The starting design is an 83-residue minibinder that lays its fourth helix across the target, a sugar permease from Microbacterium, with its first helix and opening loop alongside.

Target sequence: MGGAAIAAGAAAEQRLDSSVPPAVLQLRQPVAGRVLALSEVPDAMFTQGTMGPGLAIDPTGDTIVAPAGGTIASVFPTGHAIGLALADGTELLIHVGIDTVDMKGDGFETLVTAGDTVEAGTPLLRFDAEKIRRAGHPAITPVIVLNNEDATIEFA

Starting design: QYYPNLEETEELIKLLMEVMREYYDAGIPPTRKEVLEKAVRRLKEKGFPVPDELLEEVAAGNSPVLRIIHAMAPIEFGHELRQ

The two are predicted to dock like this:
Amino acid sequence: MGGAAIAAGAAAEQRLDSSVPPAVLQLRQPVAGRVLALSEVPDAMFTQGTMGPGLAIDPTGDTIVAPAGGTIASVFPTGHAIGLALADGTELLIHVGIDTVDMKGDGFETLVTAGDTVEAGTPLLRFDAEKIRRAGHPAITPVIVLNNEDATIEFA
Amino acid sequence: QYYPNLEETEELIKLLMEVMREYYDAGIPPTRKEVLEKAVRRLKEKGFPVPDELLEEVAAGNSPVLRIIHAMAPIEFGHELRQ
Repeated sequence: MGGAAIAAGAAAEQRLDSSVPPAVLQLRQPVAGRVLALSEVPDAMFTQGTMGPGLAIDPTGDTIVAPAGGTIASVFPTGHAIGLALADGTELLIHVGIDTVDMKGDGFETLVTAGDTVEAGTPLLRFDAEKIRRAGHPAITPVIVLNNEDATIEFA
Repeated sequence: QYYPNLEETEELIKLLMEVMREYYDAGIPPTRKEVLEKAVRRLKEKGFPVPDELLEEVAAGNSPVLRIIHAMAPIEFGHELRQ
């Protein structure tokens, strides 16, 4: 009994090991489509690099799925963006379309809520790309790593 | 961990933009921590059920939820900062 308590105290100090996200992230592609460099996204907020590294997808599918296991950190009220905290500590933003907040939720359906635990492939939101484009917005979907400026995404 | 509902997220985004605008108008570059601390305090003052320890999480940089929401705000409303 006494030995276990002492060991627990020592282990607590070693719990400070850094959980640094890996520099190369092996992720499931979250939506079917053509992968683009962030420099090809038609929005300066994404191309200036201040958001973090990542890729974008010009979708042919209609459903965003989780690229890896983790927790839904936030859902944007209009349903066009979702933030994930992955199990390895990586923080991702998936933002469907450009300026799509202006659609006020029209064409978007969130399938999860903040705090949900998900696995790779879990559906997160459904969207209508034709409606997005007819409203005058690109459907191009940035996938951004928010907490590791040296990260590189590889979709599997 | 703090996971805001949709109403809390919407209000927090508004408060973040208000705080960022105040820094911009004063000519002071804001830090993420400063903006988040002020926005979270204002959210609590408005009566939202924000956990007491959330400000400690902001200070420690241990809130991926708030970091993500902070990143989203200027993407969606950045034109208001430029006037």

On binder helix 4, I68, M72 and I75 cover a largely nonpolar target surface including F46, M51, F76, L93 and L146, while the binder's R67 pairs with target E91. Helix 1 leans on the target's V75–P77 loop. All structures and binding outcomes here are computed, with no experimental measurements behind them.

Binder T9, in helix 1, rests against target P77. What does T9->Y do to predicted affinity? It lowers it. The tyrosine also reaches target F76, but the binder shifts and loses contacts elsewhere, suggesting that the ring is too bulky here.

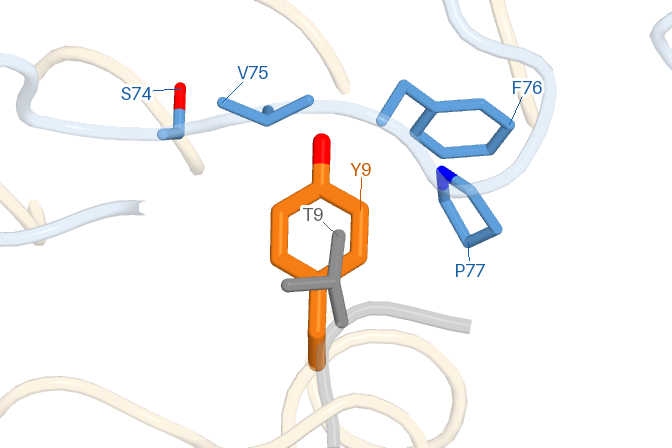
T9->Y, with the old side chain gray, the new one orange, and target S74, V75, F76 and P77 blue. Here and below, any dashes link polar atoms that lie close in one sampled model; some don't hold up in repeat predictions, and the text doesn't count them.

The binder's loop residue Y3 lies over target T71, A73, A114 and G115, while its E53, in helix 3, has no stable partner. Would the Y3->I, E53->R variant outcompete the running best? No, it is predicted to lose. Isoleucine touches only target A114, so losing the ring's broad coverage is a plausible cause, though the mutations are not tested separately.

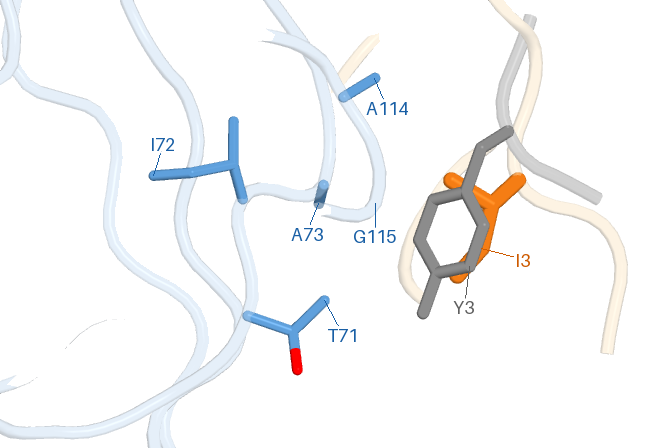
Y3->I beside target T71, A73, A114 and G115.

Binder T9, against target P77, changes again. Does the T9->I variant bind more tightly than the running best? No, predicted binding is weaker, and no reliable bound arrangement emerges. Like tyrosine, isoleucine is larger and less polar than threonine, which may suit this position poorly.

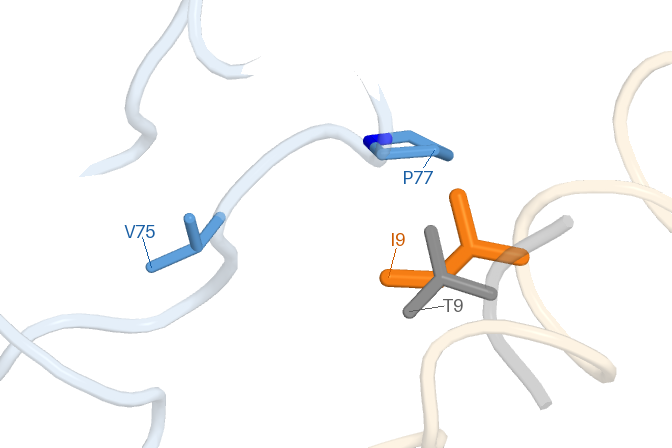
T9->I near target V75 and P77.

Binder Y3 covers the patch around target A73, and binder I75 meets target F46 and M51. What do Y3->L and I75->L together do to affinity? They are predicted to reduce it. The binder cannot be placed with confidence. Both sites stay hydrophobic, so shape may matter, but neither mutation can be blamed alone.

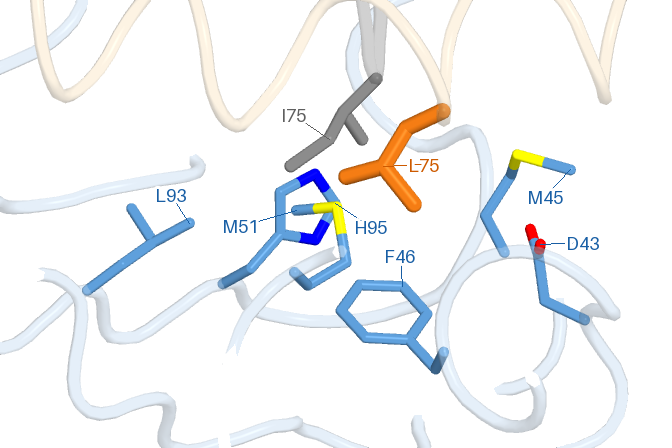
I75->L among target M45, F46, M51, L93 and H95.

Neither the binder's loop residue P29 nor its helix 4 residue G78 touches the target consistently. Would the P29->E, G78->D variant outcompete the running best? Yes, by a wide predicted margin, and both mutations carry forward. Binder E29 meets target M1, while binder D78 touches target M45 and hydrogen-bonds to the backbone of target A4, despite the like charge of target D43 nearby. The binder shifts, also reaching target I6, A7 and E13. Engaging this N-terminal stretch probably helps, though the credit belongs to the pair.

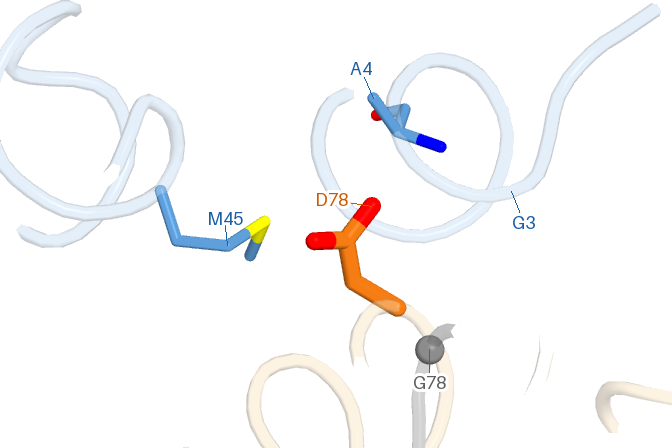
G78->D beside target G3, A4 and M45.

Binder I13, in helix 1, contacts target F76, and binder R32, in helix 2, contacts target E13. Does the I13->T, R32->E variant bind more tightly? Yes, predicted binding is tighter, and it becomes the running best. The threonine only grazes target F76 and the glutamate has no steady partner, so their own contacts do not explain the gain. It may come from an accompanying shift that brings binder T9, R67 and M72 against target F76, E91 and H95, respectively.

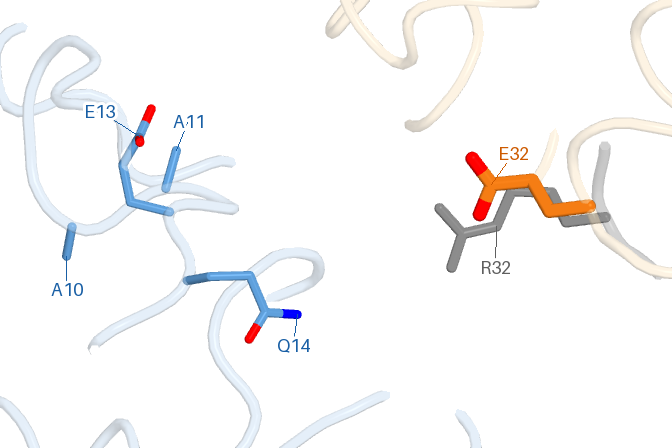
R32->E with target A10, A11, E13 and Q14.

Binder E10 touches target P77, and binder I69, in helix 4, sits against target S74 and F76. What do E10->N and I69->Q do to predicted affinity? They lower it sharply. Asparagine still reaches target P77, but glutamine keeps only target S74. Losing nonpolar contact with target F76 is a likely cause, although the asparagine could contribute.

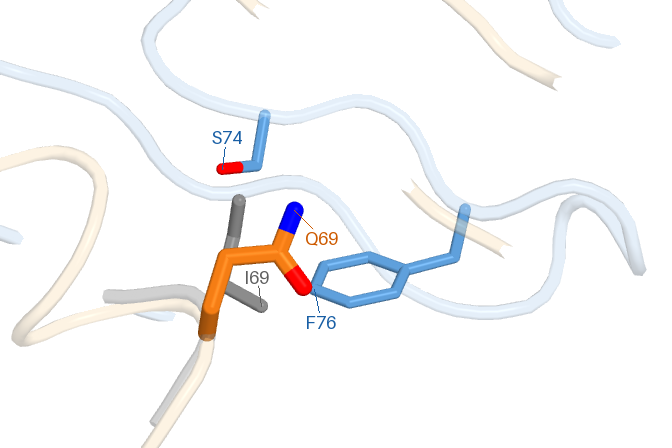
I69->Q next to target S74 and F76.

Binder H79, late in helix 4, lies against target D99 and D102 and hydrogen-bonds to both; the binder's loop residue P49 has no lasting contact. Would the P49->E, H79->Y variant outcompete the running best? No, it is expected to lose. Tyrosine adds contact with target V101 but hydrogen-bonds only to D102, and binder R67 loses its packing against target E91. Either mutation could be responsible.

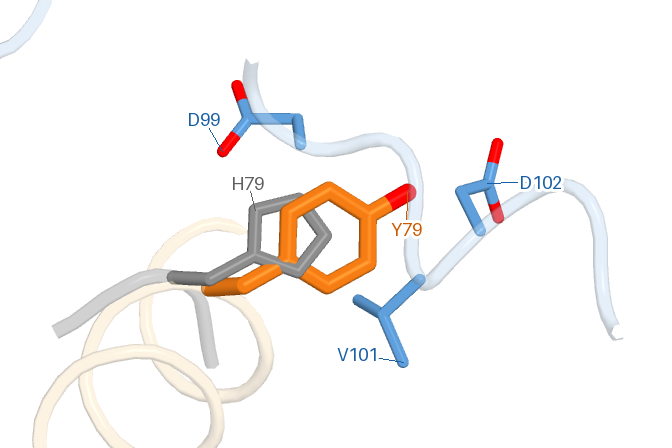
H79->Y with target D99, V101 and D102.

This round changes only binder H79, the partner of target D99 and D102. Does the H79->F variant bind more tightly? No, predicted binding is essentially unchanged, and histidine stays. Phenylalanine lies against target D99, V101 and D102 without hydrogen bonds, while helix 1 gains contacts with target G3, A7 and A8. The added packing may offset the lost bonds.

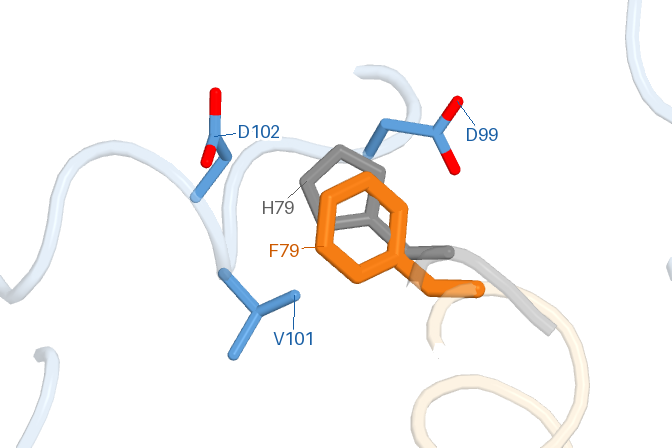
H79->F with target D99, V101 and D102.

Binder I68 nestles against target G83, E91 and L146. What does I68->H do to affinity? It causes a steep predicted drop, leaving the binder's placement uncertain. A polar, flat ring probably fits badly in a space occupied by a branched hydrocarbon.

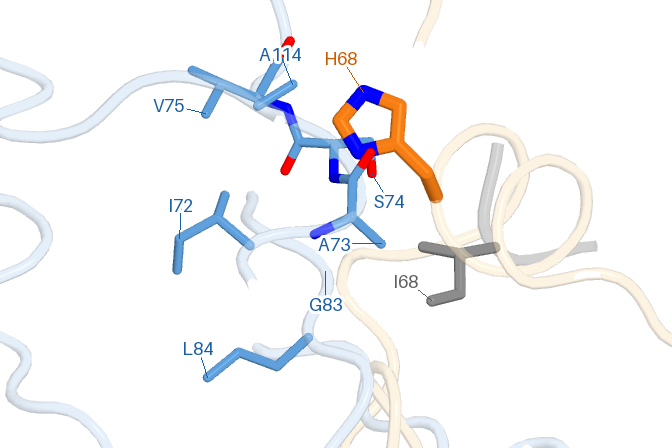
I68->H laid onto the earlier design's pose, near target A73, S74, G83 and L84.

Binder D78 touches target M45 and sits near the negative charge of target D43. Would the D78->Y variant outcompete the running best? No, the prediction goes against it. Tyrosine keeps the methionine contact and removes the like-charge pairing, so the contacts do not explain the loss.

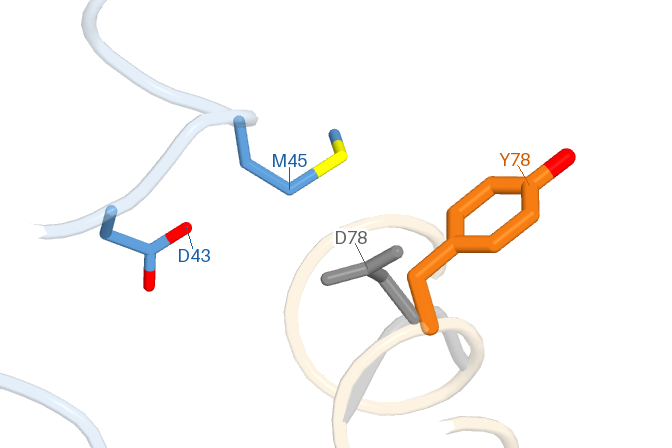
D78->Y beside target D43 and M45.

Binder H79 still rests on the acidic target residues D99 and D102. Does the H79->K variant bind more tightly? No, modelled binding is far weaker. Lysine forms a salt bridge with target D99 but gives up the ring's packing. Since phenylalanine is tolerated and the tyrosine variant suffers less, a ring seems more useful here than a positive charge.

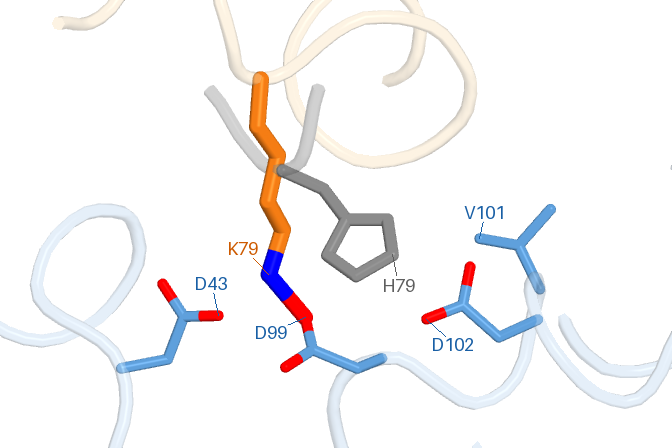
H79->K among target D43, D99, V101 and D102.

Binder R67 lies along target E91 and forms a salt bridge with it. What does R67->E do to predicted affinity? It lowers it greatly, and no dependable pose is found. Reversing the charge probably turns attraction into repulsion.

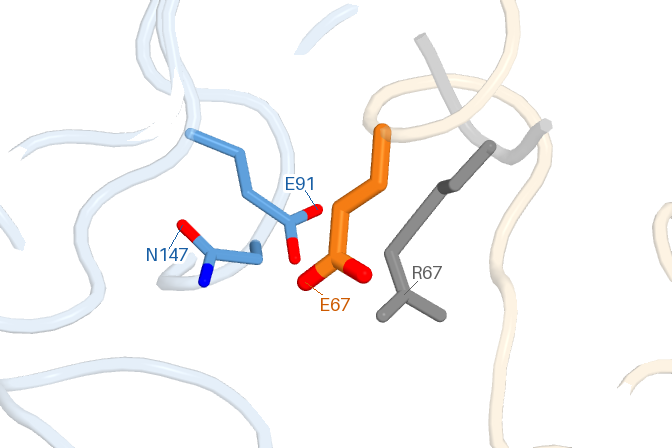
R67->E laid onto the earlier design's pose, near target E91 and N147.

Binder I68 touches target G83, E91 and L146, and binder A71, a helical turn away, also meets target L146. Would the I68->V, A71->L variant outcompete the running best? No, it is predicted to lose heavily. Its position on the target is uncertain. Valine may leave a gap, leucine may crowd the surface, or both.

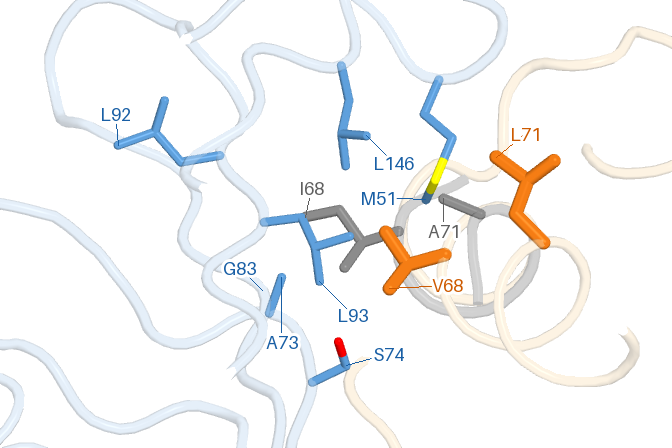
I68->V and A71->L among target M51, G83, L93 and L146.

Binder A60, in helix 3, makes no sustained contact with the target. Does the A60->K variant bind more tightly? No, computed binding is much weaker. Lysine finds no partner either, yet contacts with target F76, H80 and H95 are lost elsewhere. The long side chain might disturb the binder's own packing, but no direct contact accounts for the result.

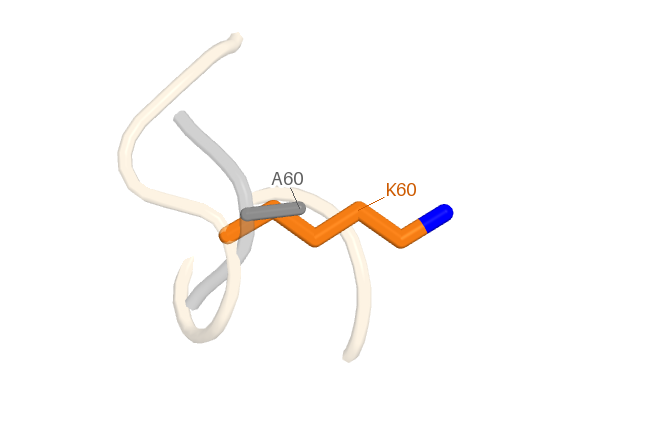
A60->K, with no target residue close enough to be drawn.

Binder P74, within helix 4, only brushes target M45. What does P74->M do to predicted affinity? It raises it, and the mutation is kept. Methionine reaches target A5, A8, M45, T50 and M51. Its flexible chain probably fills a mostly nonpolar hollow, and removing proline may also steady the helix.

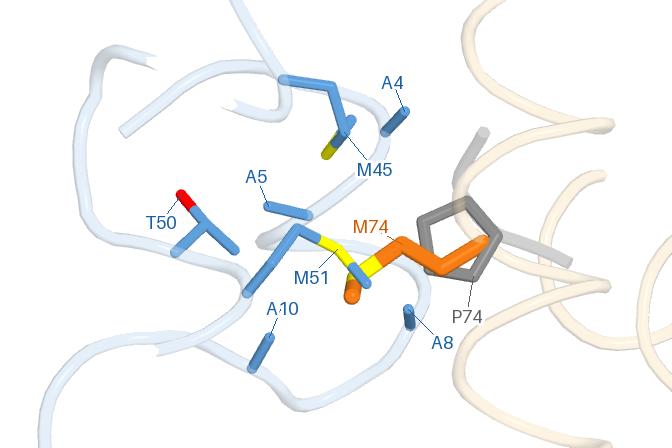
P74->M among target A5, A8, M45, T50 and M51.

The best design overall carries P29->E, G78->D, I13->T, R32->E and P74->M. Its interface is modelled with confidence, and it is predicted to bind far better than the starting design.

Final design: QYYPNLEETEELTKLLMEVMREYYDAGIEPTEKEVLEKAVRRLKEKGFPVPDELLEEVAAGNSPVLRIIHAMAMIEFDHELRQ

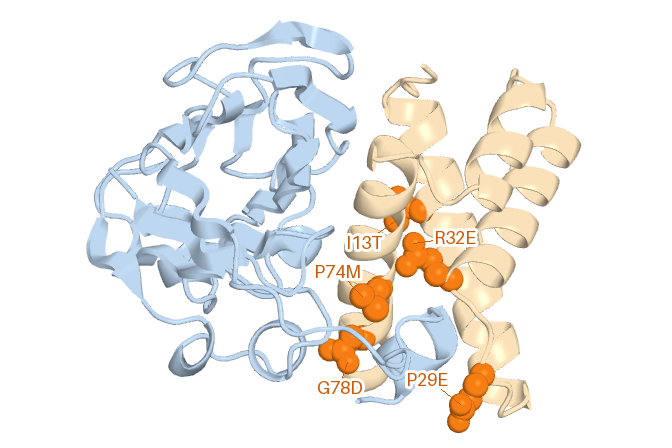
The whole final complex, with the target pale blue, the binder pale orange and the side chains that differ from the start as orange spheres.

The predictions favor a binder whose fourth helix carries the interface with closely fitted nonpolar side chains: I68 and a small A71 against target L146, I69 and M72 against target F76, and M74 and I75 around target M51. They also favor a positive residue at binder position 67 facing target E91, a histidine or phenylalanine ring at 79, and aspartate over tyrosine at 78. At the binder's edge, a broad Y3 and a small T9 appear preferable, while E29, T13 and E32 are supported only as members of paired mutations. The changes to avoid are polar substitutions in the nonpolar core, charge reversal at 67, added bulk at 9, and lysine at 79 or 60.